The target was a DUF559 domain-containing protein from unclassified Planctomycetota, and the sequence used may represent a single domain of it.

Target sequence: MIKLLEQYLGSINESIYNKKRPRAEGTELITSVIQTFAKENQFGFEREVFLGLTRKTNDYKGLIDIIIIKPDGTRYAIEIDSSNKKWSLEKLIHAHNIGYVPVWIRWHTKIKIEIPKHINLINLIKGK

Starting minibinder sequence: NKVEKAAQEVIDYLEKNASKYKDAKEAMKDFNKLAVKKEKKLSSGDYIKFAALAVSLFFKFLRKNFQ

Modelled complex:
Amino acid sequence: MIKLLEQYLGSINESIYNKKRPRAEGTELITSVIQTFAKENQFGFEREVFLGLTRKTNDYKGLIDIIIIKPDGTRYAIEIDSSNKKWSLEKLIHAHNIGYVPVWIRWHTKIKIEIPKHINLINLIKGK
Amino acid sequence: NKVEKAAQEVIDYLEKNASKYKDAKEAMKDFNKLAVKKEKKLSSGDYIKFAALAVSLFFKFLRKNFQ
């Protein structure tokens, strides 16, 4: 699953860095391609899913950007970030602990924080 | 509609040139170039719809030509 998704996202690697478009549209494009990928593989697709983790500092409910569900029942938790958001990694660690395969999709800015060993990285960062 | 037309035009070009691509990687490079050209002429909402549709059609093309 993860390698094929990475190939799909490779097909938009130039499109997400279009300087004439706002950065938020790059995230929307990545999300739309993931939805297309799920549809074509008959996977379940859910957005903005609460998996039970509340942020201690402000009681903010942690929403996972995308959940993919394979027909065999395997569940993937996907976070899409243009920056080094430790909170996204906390959500993915929690997802891993309750049986999800955690996936971090990074684009735009360089990765400057340590990635926990169980988190699968899809790196779309252009150049370095 | 214009989104579907633009996406199909990209794939039509790739089908016409399919014999020239050594592998899926070469076809993907052309797809990326053509897709970006089409996207520049589209509104924000239309370009995202175009890109998602074009990606779908492109991977269908790859399965047909490069299993």

Binding was never measured, and all structures and effects described here came from computational prediction.

## Design 1: V36Y

Grafting V36Y onto the starting binder left its predicted grip on the target essentially unchanged. Val36, in the binder's second helix, lay against target Glu14 and Ser15. Tyrosine kept Glu14 and reached Asn18 in place of Ser15. The larger ring apparently traded one contact for another, and the mutation was not retained.

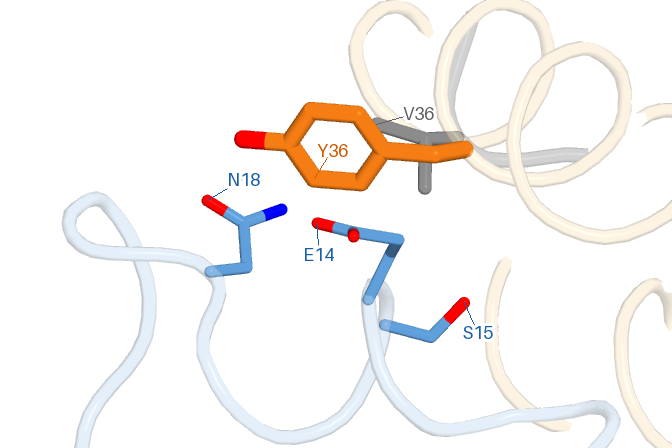
Close-up of V36Y with target Glu14, Ser15 and Asn18; in the close-ups, the old side chain is gray, the new one orange and the target's residues blue. Each close-up shows one of several predicted models, with close polar atoms joined by dashes; the description keeps to bonds found in a majority of the models.

## Design 2: N32H

Predicted affinity following N32H was lower. Asn32, also in the second helix, had rested on target Ser11 and Glu14, whereas the histidine variant could not be placed reliably on the target. An imidazole ring may have fitted poorly where a compact amide had sat, and Asn32 was kept.

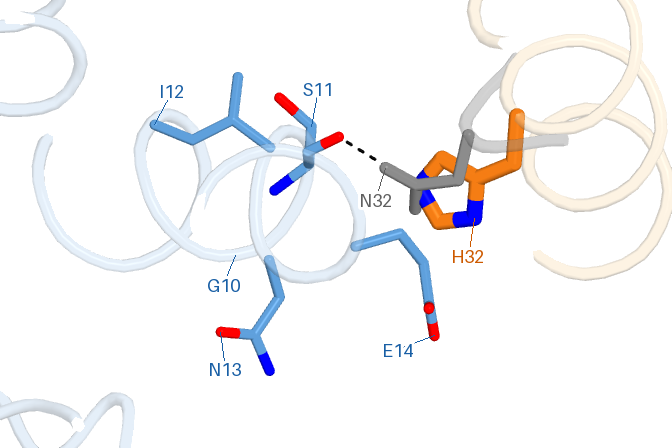
N32H beside the target segment from Gly10 to Glu14.

## Design 3: I48F

Applied to the starting binder, I48F was predicted to be detrimental to binding. Ile48, in the third helix, contacted target Glu28. The variant had no dependable binding geometry, so its contacts could not be read. Both side chains are hydrophobic, which suggested a problem of size or shape, and the isoleucine stayed.

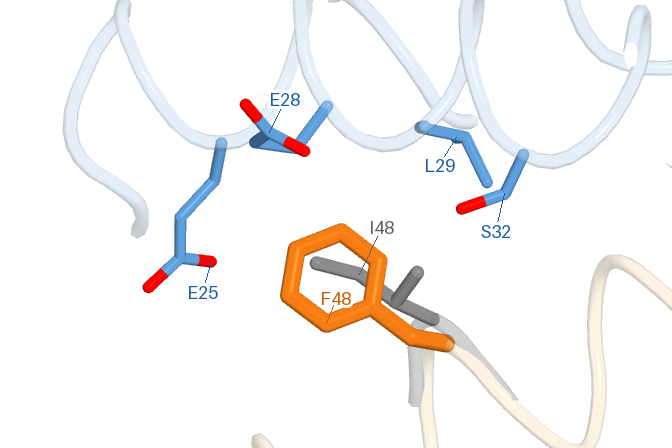
I48F with target Glu25, Glu28, Leu29 and Ser32.

## Design 4: L42Q and I48H

Under L42Q and I48H, computed affinity went down. Binder Leu42, in the loop between the second and third helices, had formed a backbone hydrogen bond to target Arg21, and Ile48 had met target Glu28. The modelled complex became uncertain. A second ring at position 48 may have been unfavorable, but its effect could not be separated from the loop mutation. Both were discarded.

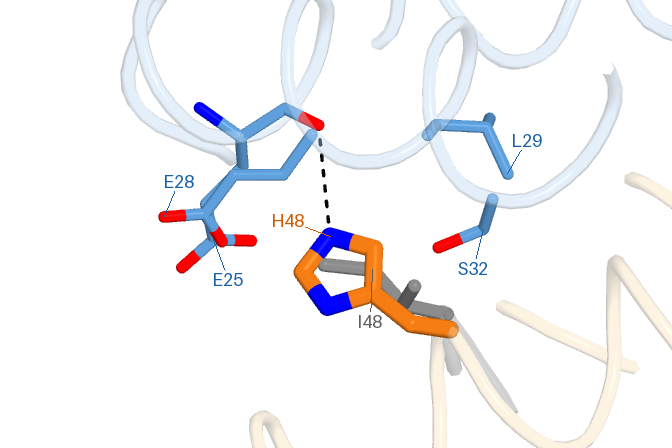
I48H with target Glu25, Glu28, Leu29 and Ser32.

## Design 5: F31L and R63Y

With F31L and R63Y, the binder was expected to bind less tightly. Phe31 in its second helix had covered target Ser11, while Arg63 in its third only grazed target Tyr8 and Glu40. No reliable arrangement emerged for the variant. Either the smaller side chain at 31 or the lost charge at 63 could have been responsible, and neither mutation was kept.

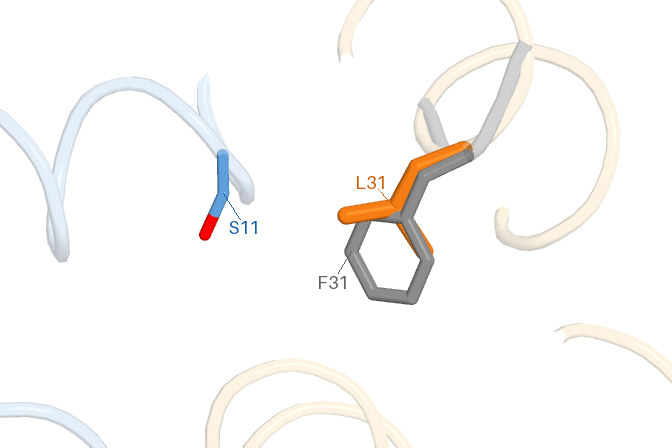
F31L beside target Ser11.

## Design 6: A51Q and F58R

The combination of A51Q and F58R seemed, in the prediction, to hurt binding. Binder Ala51 and Phe58, both in the third helix, had made only glancing contact with target Leu29 and Ser11, respectively. The variant's position on the target was unresolved. Long polar side chains may have been hard to accommodate at these nonpolar positions, and the starting binder remained the best design so far.

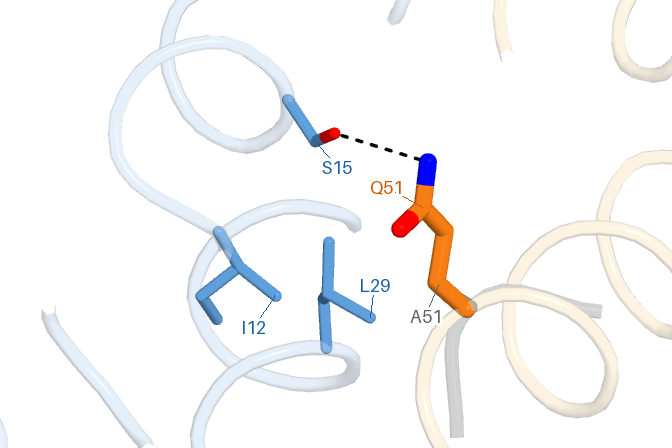
A51Q with target Ile12, Ser15 and Leu29.

## Design 7: S44W and F59M

Grafting S44W and F59M onto the starting binder improved its predicted grip. Ser44, early in the third helix, had hydrogen-bonded to target Glu25. Tryptophan instead lay across Arg21, Glu25 and Glu28 and hydrogen-bonded to Glu28. An indole can cover the aliphatic stems of charged residues while donating a hydrogen bond, which plausibly suited this patch. Binder Met59 kept the contacts of Phe59 with target Gln7 and Tyr8.

Nearby, binder Glu39 exchanged its hydrogen bonds to target Ser15 and Arg21 for one to Asn18 and a salt bridge with Arg21. Binder Tyr47 gained a hydrogen bond to Ser15, and Leu42 lost its bond to Arg21. This design alone could not apportion the gain, and both mutations were carried forward.

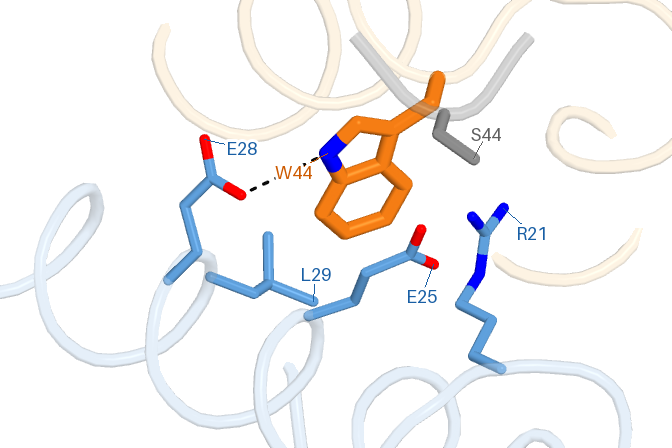
S44W with target Arg21, Glu25, Glu28 and Leu29.

## Design 8: V55E and F58S

Predicted affinity following V55E and F58S was far lower than for design 7. In the binder's third helix, Val55 had sat against target Tyr8 and Val33, and Phe58 against Ser11. The variant could not be docked with any certainty. Burying a carboxylate at a hydrophobic site is generally costly, and serine could not replace the surface of a phenyl ring. Either might explain the loss, and both were rejected.

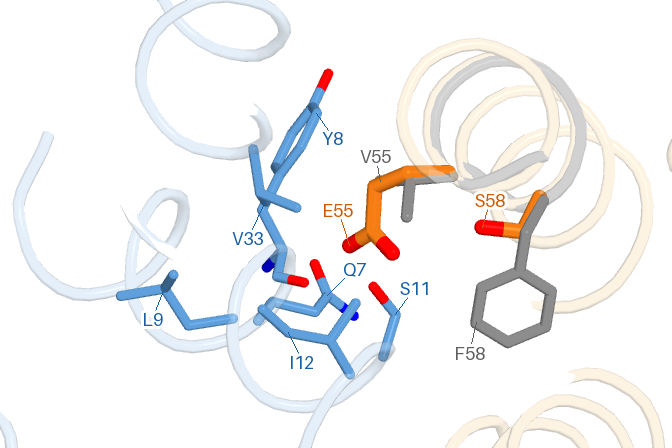
V55E and F58S laid onto the earlier design's pose, with target residues including Tyr8, Ser11 and Val33.

## Design 9: N32T and E39Y

Applied to design 7, N32T and E39Y were predicted to be strongly detrimental. Binder Asn32 had by then formed hydrogen bonds to the target backbone at Gly10, Asn13 and Glu14, while Glu39 engaged target Asn18 and Arg21. No trustworthy complex was obtained. Threonine lacks the amide of asparagine and tyrosine cannot form a salt bridge, so both polar anchors were probably compromised. The pair was dropped.

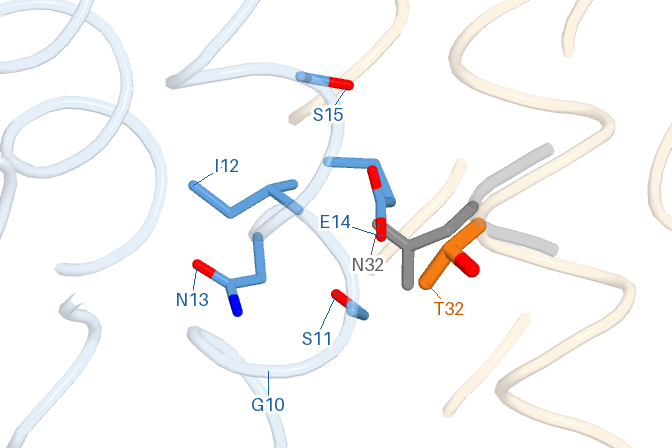
N32T beside the target segment from Gly10 to Ser15.

## Design 10: Y47F and A52Q

Under Y47F and A52Q, computed affinity went up sharply. Both positions lay in the binder's third helix. Phe47 gave up the tyrosine's hydrogen bond to target Ser15, but stayed against that residue and also met Leu29. Ala52 had only brushed target Ser32 and Thr36, whereas Gln52 lay against Ser32 and hydrogen-bonded to its backbone. New nonpolar contact, the longer reach of an amide, or both could have helped. This became the best design so far.

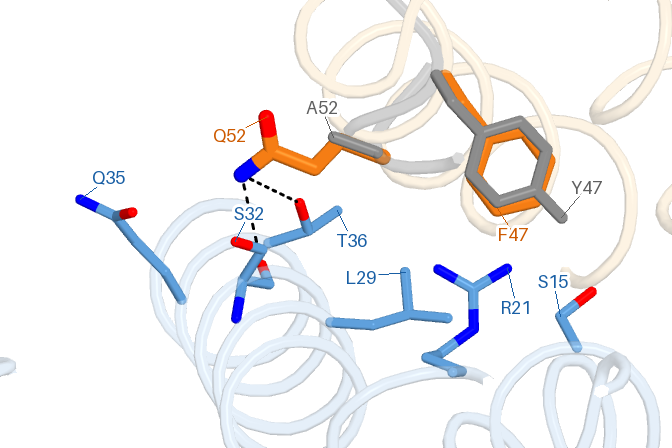
Y47F and A52Q with target residues including Ser15, Leu29, Ser32 and Thr36.

## Design 11: N32S

With N32S, the binder was expected to bind less tightly than design 10. Asn32 had hydrogen-bonded to the target backbone at Gly10, Ser11, Asn13 and Glu14. Serine kept only the bond to Ser11, although it still touched Glu14, and binder Trp44 lost contact with target Leu29. Together with the histidine result, this suggested that the site needed the particular reach and bonding pattern of asparagine, which was retained.

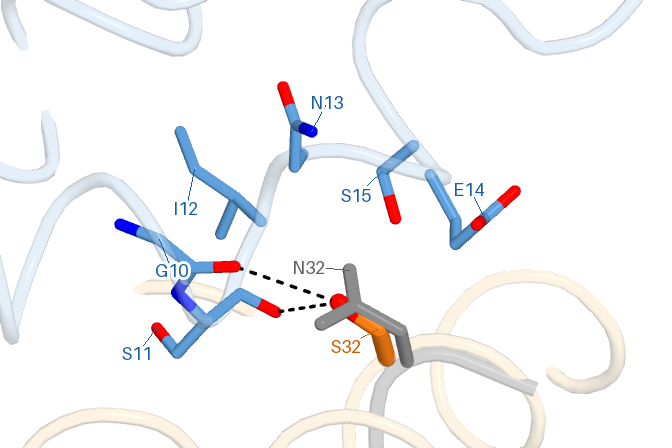
N32S beside the target segment from Gly10 to Ser15.

## Design 12: V55I and M59H

In the model, V55I with M59H appeared to weaken binding. Binder Ile55 kept the valine's contacts with target Tyr8 and Val33 and added Ser11. His59 remained against target Gln7 and Tyr8 and hydrogen-bonded to Ser11. However, binder Asn32 lost its bond to the Ser11 backbone, and Phe58 lost contact with the same residue. The new side chains may have displaced better interactions around Ser11, and neither was adopted.

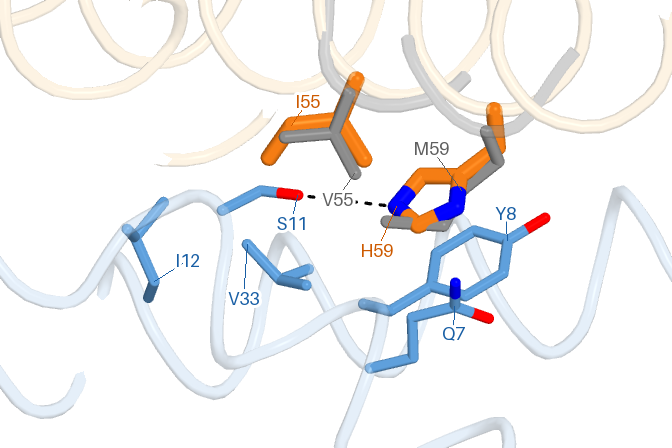
V55I and M59H with target Gln7, Tyr8, Ser11, Ile12 and Val33.

## Design 13: M59F

Grafting M59F onto design 10 tightened its predicted grip. The restored phenylalanine touched the same target residues as methionine, Gln7 and Tyr8. Elsewhere, binder Val36 gained contact with target Ser15, while Glu39 lay less closely against Asn18. These shifts did not clearly explain the gain, although a rigid aromatic ring may have fitted Tyr8 better. The result also implied that S44W had driven the improvement in design 7. This became the best design so far.

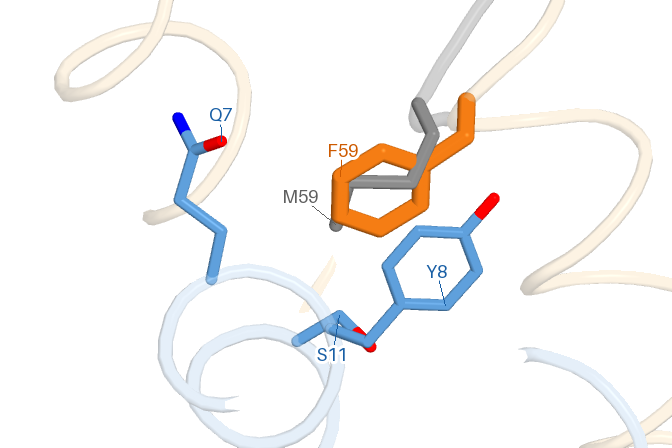
M59F with target Gln7, Tyr8 and Ser11.

## Design 14: M28T and F59M

Predicted affinity following M28T and F59M was lower than for design 13. Met28, in the binder's second helix, had covered target Gly10 and Ser11, which the shorter threonine scarcely reached. Met59 still met target Gln7 and Tyr8. Because methionine was already the less favorable choice at 59, the cost of M28T itself remained uncertain. Neither mutation was kept.

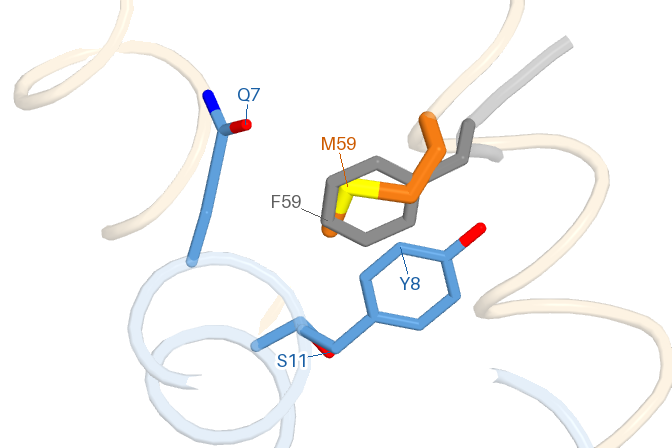
F59M with target Gln7, Tyr8 and Ser11.

## Design 15: G45S

Applied to design 13, G45S was predicted to be roughly neutral for binding. Neither glycine nor serine at this position near the start of the third helix made lasting contact with the target. The added hydroxyl apparently had no partner across the interface, and Gly45 stayed.

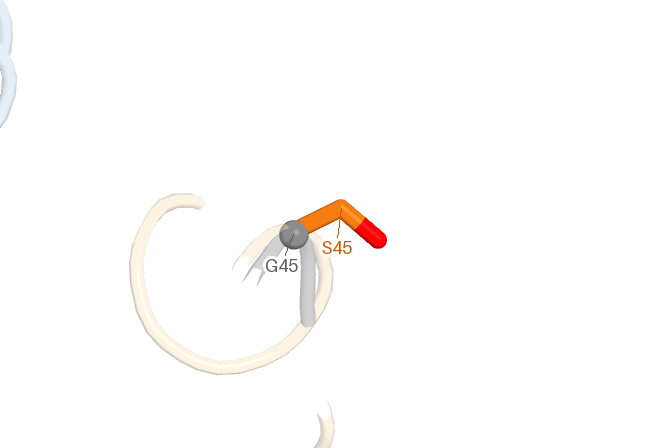
G45S, with no target residue close enough to be drawn.

## Design 16: F47Y

Under F47Y, computed affinity held about steady. Binder Tyr47 regained its hydrogen bond to target Ser15 but lost the phenylalanine's contact with Leu29, and binder Val36 no longer touched Ser15. These changes seemed to offset one another. The similar performance of the two rings pointed to A52Q as the main source of the gain in design 10. Phe47 was retained.

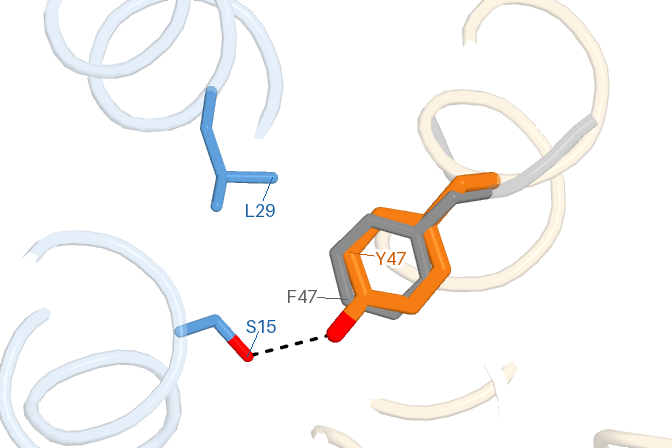
F47Y with target Ser15 and Leu29.

## Design 17: L42F

With L42F, the binder was expected to bind about as tightly as design 13. This loop position no longer made persistent contact with the target, and phenylalanine did not establish any. Binder Phe47 lost contact with target Leu29 at no evident cost. Added bulk away from the interface seemed to offer nothing, and Leu42 was kept.

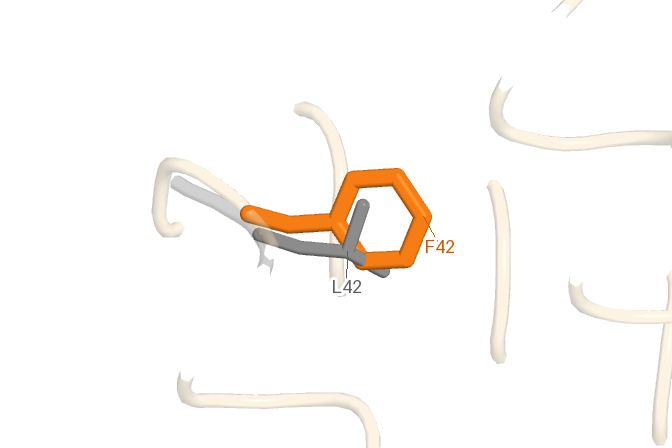
L42F, with no target residue close enough to be drawn.

## Design 18: Q52S and F59D

Taken together, Q52S and F59D were predicted to hurt binding severely. Binder Gln52 had hydrogen-bonded to the target's Ser32 backbone and to Gln35, whereas serine bonded to Ser32 and Thr36. Asp59 formed hydrogen bonds to target Gln7 and Tyr8, where the phenyl ring had rested, and binder Val55 lost contact with target Val33. The new bonds probably could not compensate for a shortened side chain at 52 and a charge at a site suited to nonpolar contact. Both mutations were rejected.

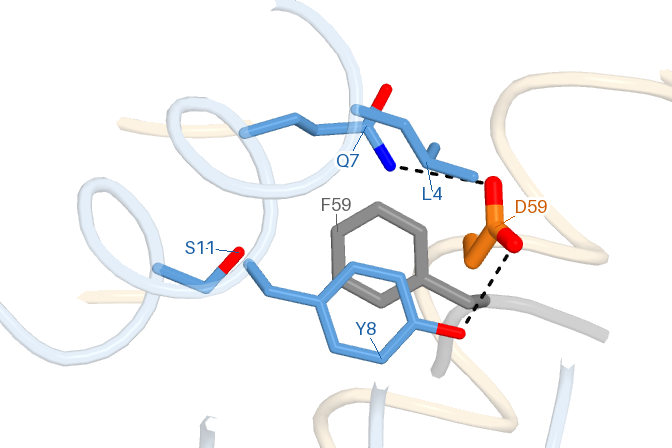
F59D with target Leu4, Gln7, Tyr8 and Ser11.

## The final design and the target's preferences

Design 13 was the best overall. It differed from the start by S44W, Y47F and A52Q, had a confidently modelled interface, and was predicted to bind far better.

Final sequence: NKVEKAAQEVIDYLEKNASKYKDAKEAMKDFNKLAVKKEKKLSWGDFIKFAQLAVSLFFKFLRKNFQ

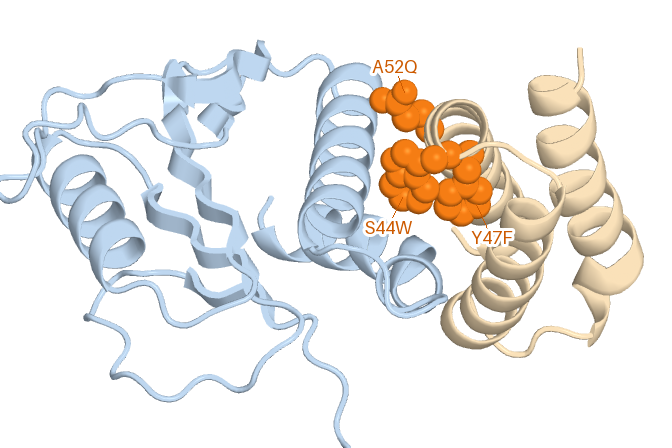
The final complex, with the target in pale blue, the binder in pale orange and the side chains that differ from the start as orange spheres.

The predictions favored a binder that combined nonpolar coverage with well-placed polar groups. The main gains were traced by inference to tryptophan at binder position 44, spread over target Arg21, Glu25 and Leu29 and bonded to Glu28, and to glutamine at 52, reaching target Ser32 and Gln35. Asparagine was preferred at 32, against the target backbone from Gly10 to Glu14, as was phenylalanine at 59, against Gln7 and Tyr8. Position 47 accepted phenylalanine or tyrosine, and Ile48 fared better than a ring beside target Glu28.

Evidence from paired mutations, necessarily less specific, supported keeping binder Val55 against target Tyr8 and Val33, Met28, Phe31 and Phe58 around target Ser11, and Glu39 opposite target Arg21. Binder Ser56 hydrogen-bonded to target Glu40 but was never varied, and the single mutations at 36, 42 and 45 made little difference. The predictions argued against replacing Asn32, introducing rings at 48, or placing charged or small polar side chains at 55, 58 and 59, even where these formed new hydrogen bonds.